# Swapping side chains on a minibinder for propane 2-monooxygenase

The target is propane 2-monooxygenase from Actinomycetota.

Target sequence: MTGAANRRQQKTWSMFGDVRRRPTPYEVVTGRFHYHFRRDPVPFEMDPEWSLNQWYLAHREGSPFQVDDWEGFRDPAKLTYRDYVALQHDREIYLDALVDRYEGNGTAATPRSGQANPGQAAPGRPGPGWVDTLRTLFVPLRFPLHVLQMVGLYVGQMAPSSYITNCAHFQAADEMRRIQRIAYWTRVLADAHGDDLARTATARRAWEDGPAWQPLRQTLEHLLIAYDWGEAFTGLNLVVKPAVDTLVNEMFGQLAEANGDRFLAELCTEFARDARRSQDWTQALTGYAIERRPELAGVLDDWVTTWRPRADEGVEGLAELFTTAPRPLAADVTARVREVHDEFLVGTSI

Starting binder: GIFEFLYYNPFYPVDFDYDPDSEEDFKKAVEKIRKELESFDDVIDVELGRFSKYEIHAKITYESDEGEEEIHVSFKYNSDEPIFIPGGLFIF

Structure prediction before any mutation:
Amino acid sequence: MTGAANRRQQKTWSMFGDVRRRPTPYEVVTGRFHYHFRRDPVPFEMDPEWSLNQWYLAHREGSPFQVDDWEGFRDPAKLTYRDYVALQHDREIYLDALVDRYEGNGTAATPRSGQANPGQAAPGRPGPGWVDTLRTLFVPLRFPLHVLQMVGLYVGQMAPSSYITNCAHFQAADEMRRIQRIAYWTRVLADAHGDDLARTATARRAWEDGPAWQPLRQTLEHLLIAYDWGEAFTGLNLVVKPAVDTLVNEMFGQLAEANGDRFLAELCTEFARDARRSQDWTQALTGYAIERRPELAGVLDDWVTTWRPRADEGVEGLAELFTTAPRPLAADVTARVREVHDEFLVGTSI
Amino acid sequence: GIFEFLYYNPFYPVDFDYDPDSEEDFKKAVEKIRKELESFDDVIDVELGRFSKYEIHAKITYESDEGEEEIHVSFKYNSDEPIFIPGGLFIF
């Protein structure tokens, strides 16, 4: 009961503590300078019953991925929002010039080498065999990359500081840029090789029904419901995205080069620059956290152990599509992705 | 409307030397955010609350084609940028 008739139970909380839940006479003494229910109503008092507040308490504040001071973390790239926008504006100008070089007289980004791909109908245009590989491997990419974008936005929303939020949101914006460039080039290919390439229903069917895509799709569906902030960060940034980025940027870029597609090879090089920025802040954040709480290495490793087999199955499924190219890679795609992922994880101090 | 604005644009409702330890600065920031959000024609109600020293949450009721809907937004303090950065609300 209130200790005296003039003591009041406070039911809301503020930055100065939970005045509505707590003030006994003892609590008044400990919080008196920062905990004052009787002032005029202030619209900034947090209501613990809000769905967003409950979600944050359960999945961010309740996460095992915790340090005392998240505000000390800084993006190793040191990008503000304005810096990011200016940087990517310059990058888009470069990519537009790249497109102009290869799209020239309406020709798809086809190399002009004298060594045409098997089945190529004319110089400067990809042959039917390479186009068939693009139909199954390149065109559907917008679907899984959209999931990476959505989870990146979720990580940013749930992040415990604005400095982490910016890293994740710039990462998600980079995914949108990648998706837009893939969609644009898909239209260019469709103009040259048949409108079926650009039909959303056709690409969706490949994504939803294609056997090679189903392991990755299942992995990404699990990732979409990993609500814990630390698990979402780990599943995305330590596991799924690094594996997918190696597959899509490095291995597919090498496949494009081997099949005479210089434009897609160069485009994938640009995508890899964005991926390195994402990898850098991922390693920086994990290093920041482990330095302050070494036991977090085990917490993160448990999630890596859970997620990595799922990501590996996704890579293995898609690696089959690499074998459909007229000039397949000699390298074991799955093994190379795993090797690069191992090297990335060494840099995380996990 | 308010949904498209929050989704596509940075929101920087305050431009002063914000001290995260100052109650007065916090009250000023909340009032500037409230006024900016309430300036949209489709906004019905704005409730703001402090989740932490560095984070203000908003519950915004607005009119959409589907009737009254609710957005939850987190505004996070950043010393290297304008004072508060809106986060998108994406619950999967």

Every structure and outcome here is a computational prediction, with no assay behind it.

## Step 1: A58E+E81W

Could A58E+E81W give the binder a tighter hold on the target?

Prediction: No, a looser hold. The binder's loop residue Glu81 lies against target Thr80 and Tyr81, hydrogen-bonding to the Tyr81 backbone and to Asn166. Tryptophan keeps only the Thr80 contact, suggesting that bulk is a poor substitute for a carboxylate here. Binder position 58 grazes target Trp50 before and after, though its new charge may contribute. The starting design remains the template.

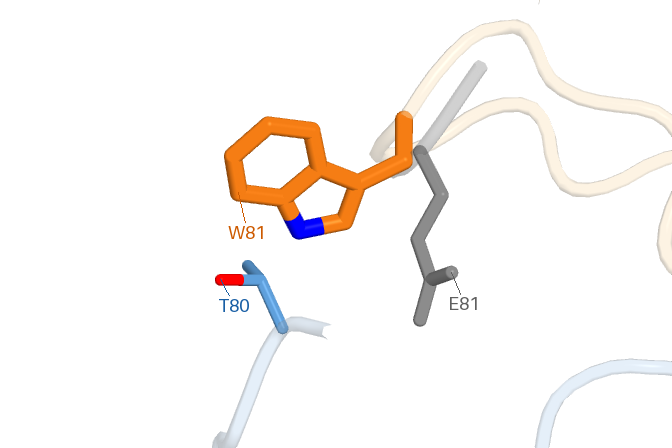
E81W near target Thr80, with the old binder overlaid on the new pose (old side chain gray, new one orange, target blue). These views use one predicted model apiece and draw its polar contacts as dashes; a bond that most other predictions lack is treated as absent in the text.

## Step 2: H72L+E81D

What does H72L+E81D do to the interaction?

Prediction: It loosens it. Binder position 72 still meets target Leu52. The shorter Asp81 forms a salt bridge with target Arg82 but gives up glutamate's hydrogen bonds as the binder shifts. Reach may matter as well as charge, although neither swap is tested alone.

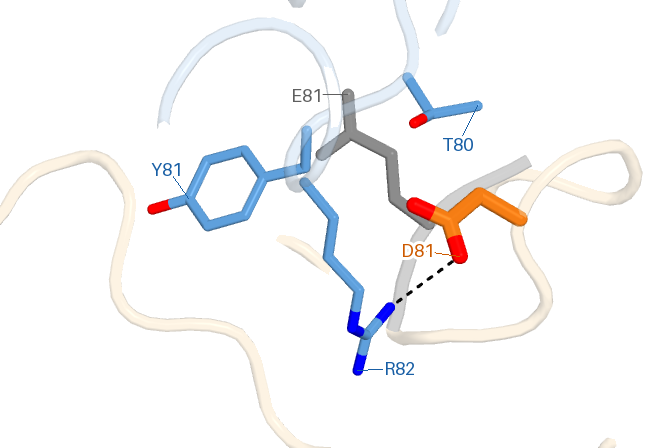
E81D with target Thr80, Tyr81 and Arg82, the old binder overlaid on the new pose.

## Step 3: H72L+K76W

Does H72L+K76W compromise binding?

Prediction: Yes, severely. In the template, Lys76 on strand 4 hydrogen-bonds to target Thr165 and the backbone of Gly156, Gln157 and Ala159. Backbone oxygens suit lysine's flexible, positively charged tip, which tryptophan cannot mimic. That is a plausible cause, but the variant cannot be placed reliably, so its contacts are unknown.

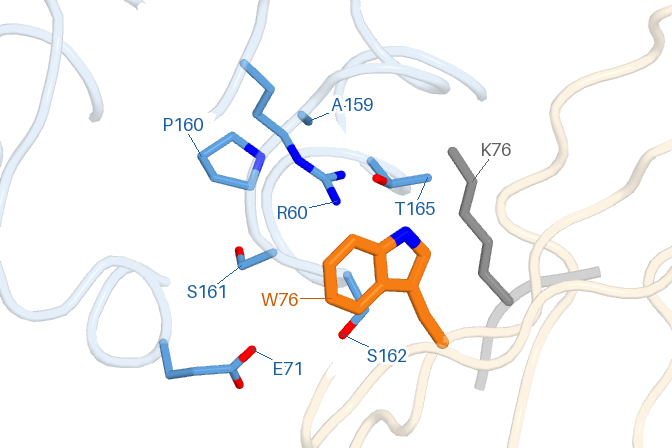
K76W among target residues including Arg60, Ala159, Ser162 and Thr165.

## Step 4: E47K+P86L

If the template acquires E47K+P86L, which way does binding move?

Prediction: Upward, most likely. Binder position 47 rests against target Trp50 with either side chain. Pro86 has no stable partner, while Leu86 brushes target His169. In the shifted pose, binder Ile85 meets target Thr165 and binder Asp80 meets target Tyr163, although Glu81 loses its bond to target Asn166. Lysine may suit the aromatic ring, or removing proline may relax strand 5. Both swaps enter the template.

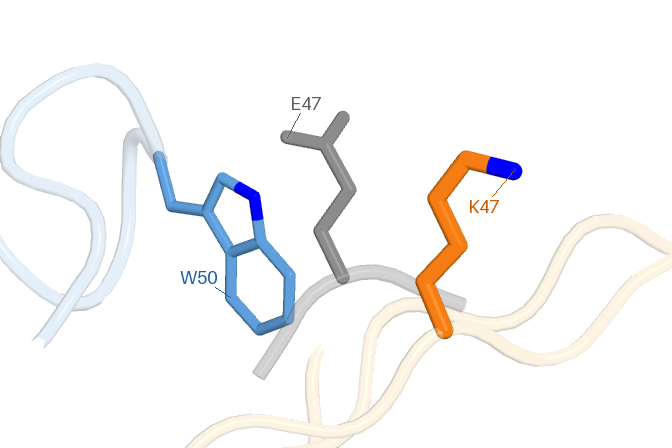
E47K beside target Trp50.

## Step 5: K76L+N78W

How does the K76L+N78W variant bind compared with the template?

Prediction: Far more weakly. No trustworthy pose emerges. Leucine cannot supply the hydrogen bonds of binder Lys76, and tryptophan may crowd the spot where binder Asn78 meets target Tyr163. Either change could be responsible.

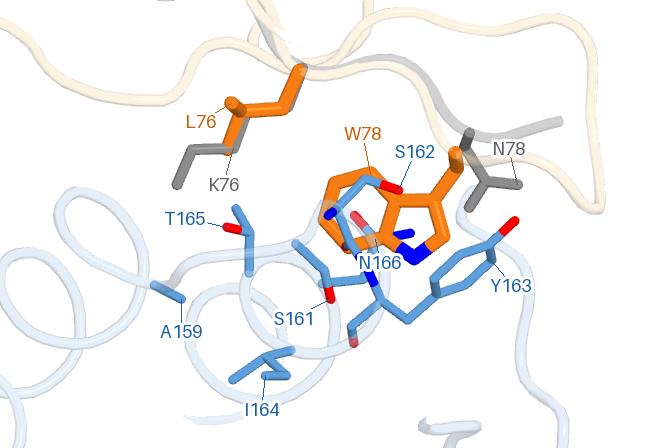
K76L+N78W overlaid on the earlier pose, near target Ala159, Ser162, Tyr163 and Thr165.

## Step 6: E55Y+L86Y

Is E55Y+L86Y favourable or unfavourable for binding?

Prediction: Strongly unfavourable. Binder Glu55, on strand 3, forms a salt bridge with target Arg60 that neutral tyrosine cannot reproduce. Binder Leu86 only skims target His169, so the lost charge is the more obvious suspect, but there is no dependable structure to check.

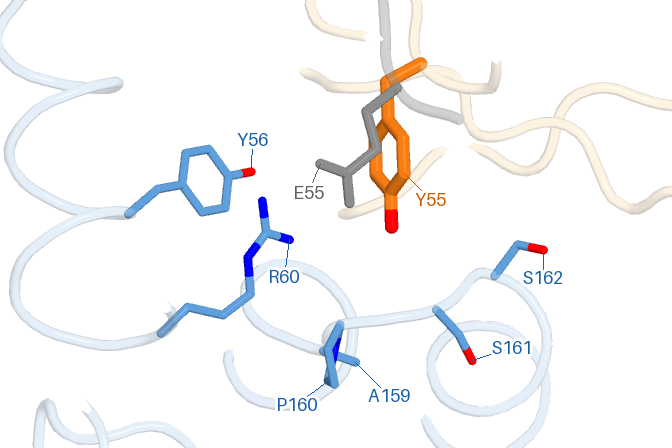
E55Y near target Tyr56 and Arg60.

## Step 7: F51W+K59F

Could F51W+K59F tighten the binder's hold?

Prediction: No, the hold loosens. Binder Phe51, on strand 2, nestles among target Met46, Asn53, Tyr56, Leu57 and Glu61. The larger tryptophan loses Met46. Binder position 59 keeps touching target Trp50, but binder Lys47 and His57 lose that contact, and His57 also leaves target Leu52. The added bulk may unsettle neighbouring strands.

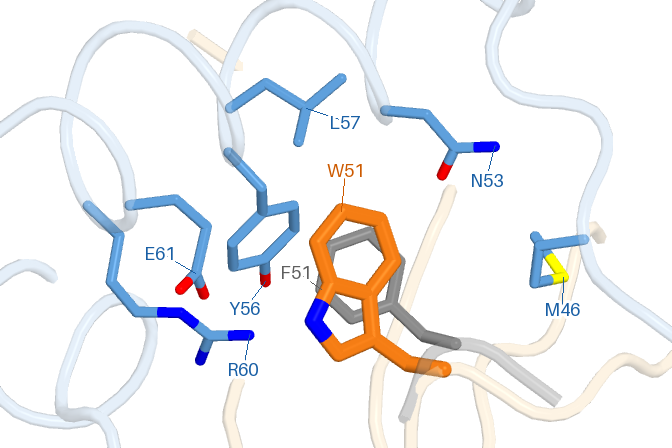
F51W with target Met46, Asn53, Tyr56, Leu57 and Glu61.

## Step 8: E55S+L89F

What effect does E55S+L89F have on the interaction?

Prediction: It loosens it greatly. Binder Ser55 hardly reaches target Arg60, and the salt bridge disappears. Binder Phe89 and Gly87 gain backbone hydrogen bonds to target Gln157, while binder Ser79 loses a bond to target Tyr163. Together with step 6, this points to the charge at position 55, without isolating it.

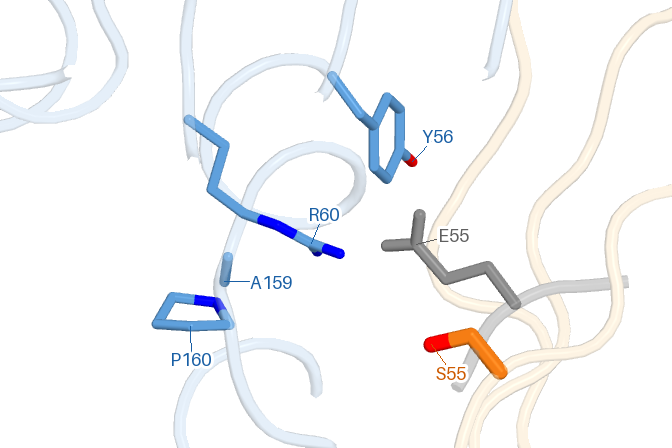
E55S near target Tyr56, Arg60, Ala159 and Pro160.

## Step 9: F51V+D80E

Is binding compromised by F51V+D80E?

Prediction: Yes, it is. Binder Glu80 preserves aspartate's salt bridge to target Arg74 and its contact with Tyr163. Binder Val51, however, merely grazes target Met46 and Arg60. Valine is probably too small to cover the surface that phenylalanine spans.

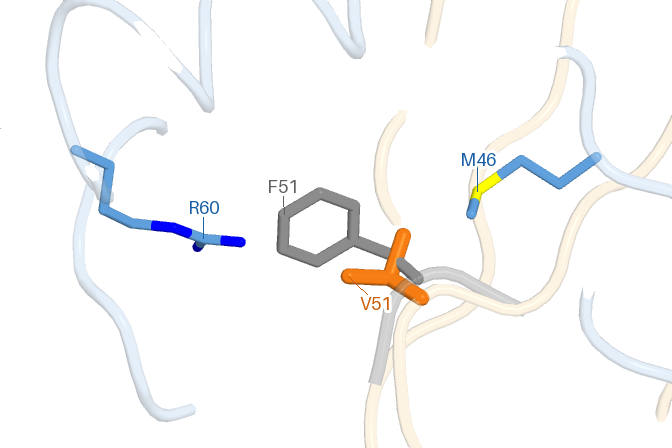
F51V with target Met46 and Arg60, the old binder overlaid on the new pose.

## Step 10: F11R+N78Q

Where would binding go if the template took on F11R+N78Q?

Prediction: Downward, most likely. Binder position 11 stays against target Tyr81, now with a charge in place of a ring. The longer Gln78 adds hydrogen bonds to target Asn166 and the Ser162 backbone, but binder Glu81 loses its bond to the target Tyr81 backbone. New hydrogen bonds need not mean a better overall fit.

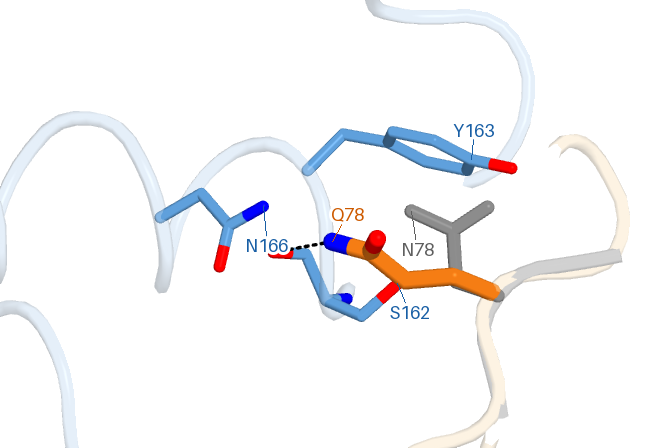
N78Q with target Ser162, Tyr163 and Asn166, the old binder overlaid on the new pose.

## Step 11: D15W+Y54R

How does D15W+Y54R compare with the template?

Prediction: It binds more weakly. Binder Trp15 reaches target Arg82, where aspartate had no lasting contact, and Arg54 adds a salt bridge to target Glu71, which tyrosine simply touched. Binder Phe51 loses target Glu61, but the changes mostly look helpful and do not explain the result.

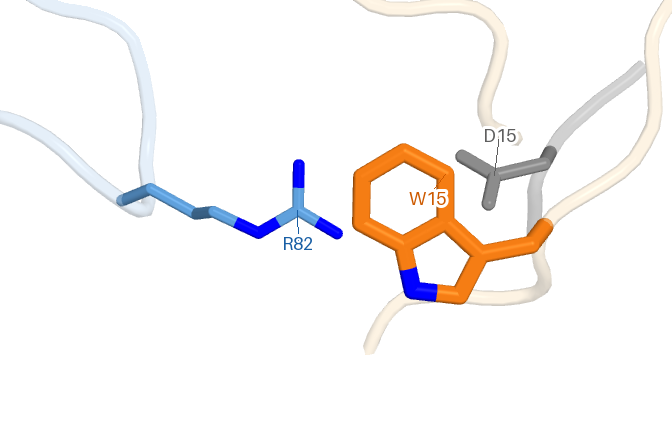
D15W beside target Arg82.

## Step 12: N78L+L89Q

Does N78L+L89Q count as favourable or unfavourable?

Prediction: Unfavourable. Binder Leu78 leaves target Tyr163 for Ser162, Thr165 and Asn166, polar company that may not suit a greasy side chain. Binder position 89 loses its faint touch on target Gln157. The shifted pose also costs binder Lys76 its bond to target Ala159.

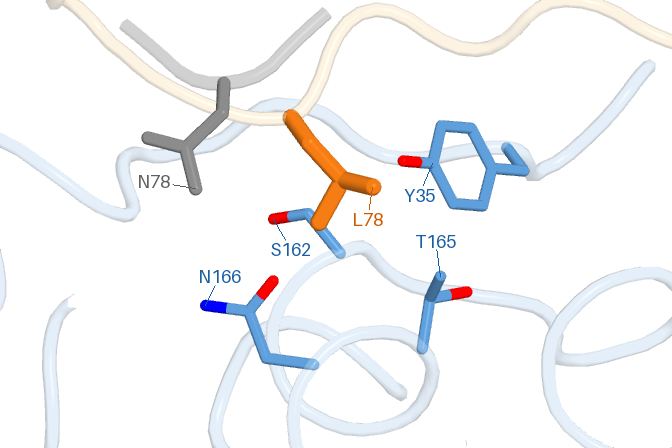
N78L with target Ser162, Thr165 and Asn166, the old binder overlaid on the new pose.

## Step 13: D80K+L89F

Could D80K+L89F give the binder a firmer grip?

Prediction: No, a looser one. Reversing the charge at binder position 80 removes the salt bridge to target Arg74 and leaves only a glancing contact with Tyr163. Binder Phe89 brushes target Gln157 much as leucine does, so the reversal is the likelier cause. The template is still the design from step 4.

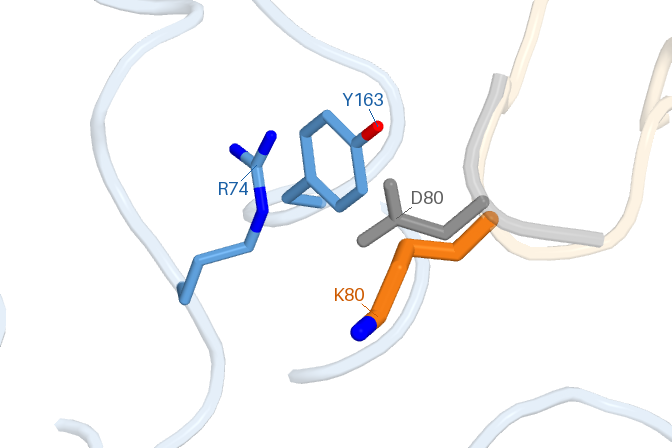
D80K with target Arg74 and Tyr163.

## Step 14: P13S+E69K

What does P13S+E69K do to the interaction?

Prediction: It tightens it. Neither position, on binder strands 1 and 4, consistently touches the target before or after. Elsewhere, binder Glu55 gains packing and a hydrogen bond with target Tyr56, and binder His72 meets target Trp50, while Glu81 loses its bond to the target Tyr81 backbone. The benefit appears indirect, perhaps through strand geometry or overall charge. Both swaps are carried forward.

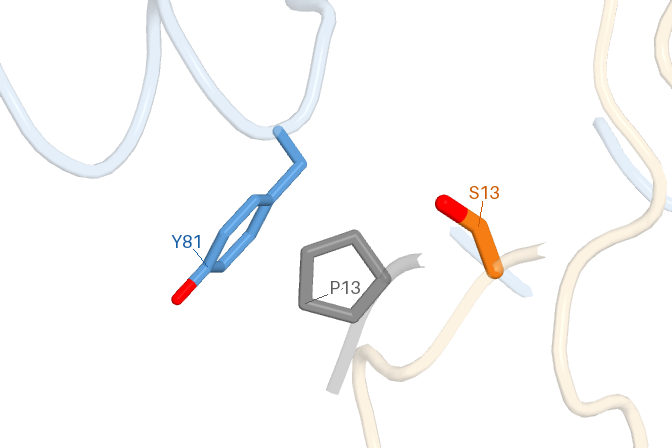
P13S with target Tyr81.

## Step 15: P82T+I83A

Does P82T+I83A compromise binding?

Prediction: It doesn't; it strengthens it. These strand 5 positions have no steady target partner in either design. Nearby, binder Asn78 gains a hydrogen bond to target Ser162, and Glu81 recovers its bond to the target Tyr81 backbone. Binder Glu55 and Asp80 let go of target Tyr56 and Tyr163, respectively. The swaps may help the adjoining loop settle, and both join the template.

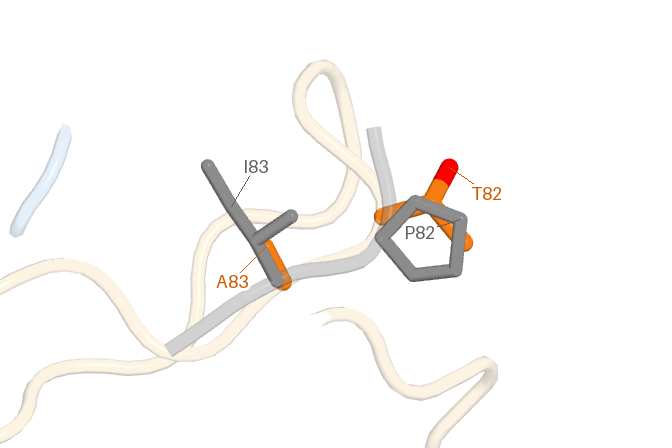
P82T+I83A, with no target residue close enough to draw.

## The resulting design

The best design combines P13S+E47K+E69K+P82T+I83A+P86L. It has a confidently modelled interface and is predicted to bind far better than the start.

Final binder: GIFEFLYYNPFYSVDFDYDPDSEEDFKKAVEKIRKELESFDDVIDVKLGRFSKYEIHAKITYESDEGEKEIHVSFKYNSDETAFILGGLFIF

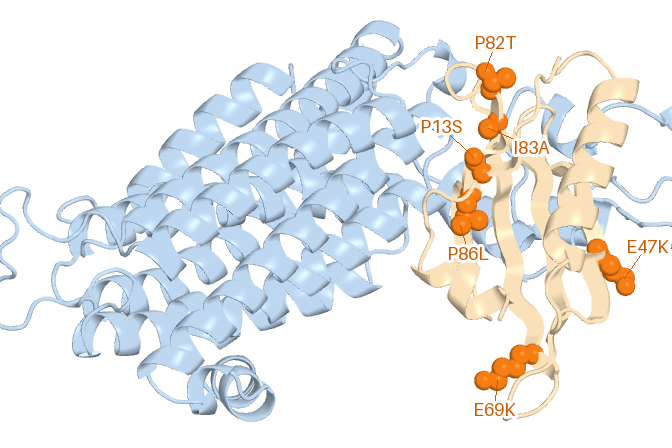
The final complex, with the target pale blue, the binder pale orange and changed side chains as orange spheres.

## What this target wants from a binder

Because swaps come in pairs, preferences at single positions are inferences. The predictions favour keeping the binder's polar anchors: Lys76 for the target backbone around Gly156 to Ala159, and acidic Glu55 and Asp80 for target Arg60 and Arg74. They also favour compact, polar Asn78 beside target Ser162 and Tyr163, and the reach of Glu81 toward target Tyr81 and Asn166.

At binder position 51, phenylalanine appears to fit better than a larger or smaller residue. In the final model, binder Lys47, His57, Lys59 and His72 surround target Trp50, while binder Phe11 meets target Tyr81 and Phe170, and binder Phe90 and Phe92 cover target Leu52.

The predictions argue against removing the anchors' charges or adding bulk at established contacts. They favour changes at the margins instead: every improving pair replaces a proline in a strand and leaves the anchor residues in place.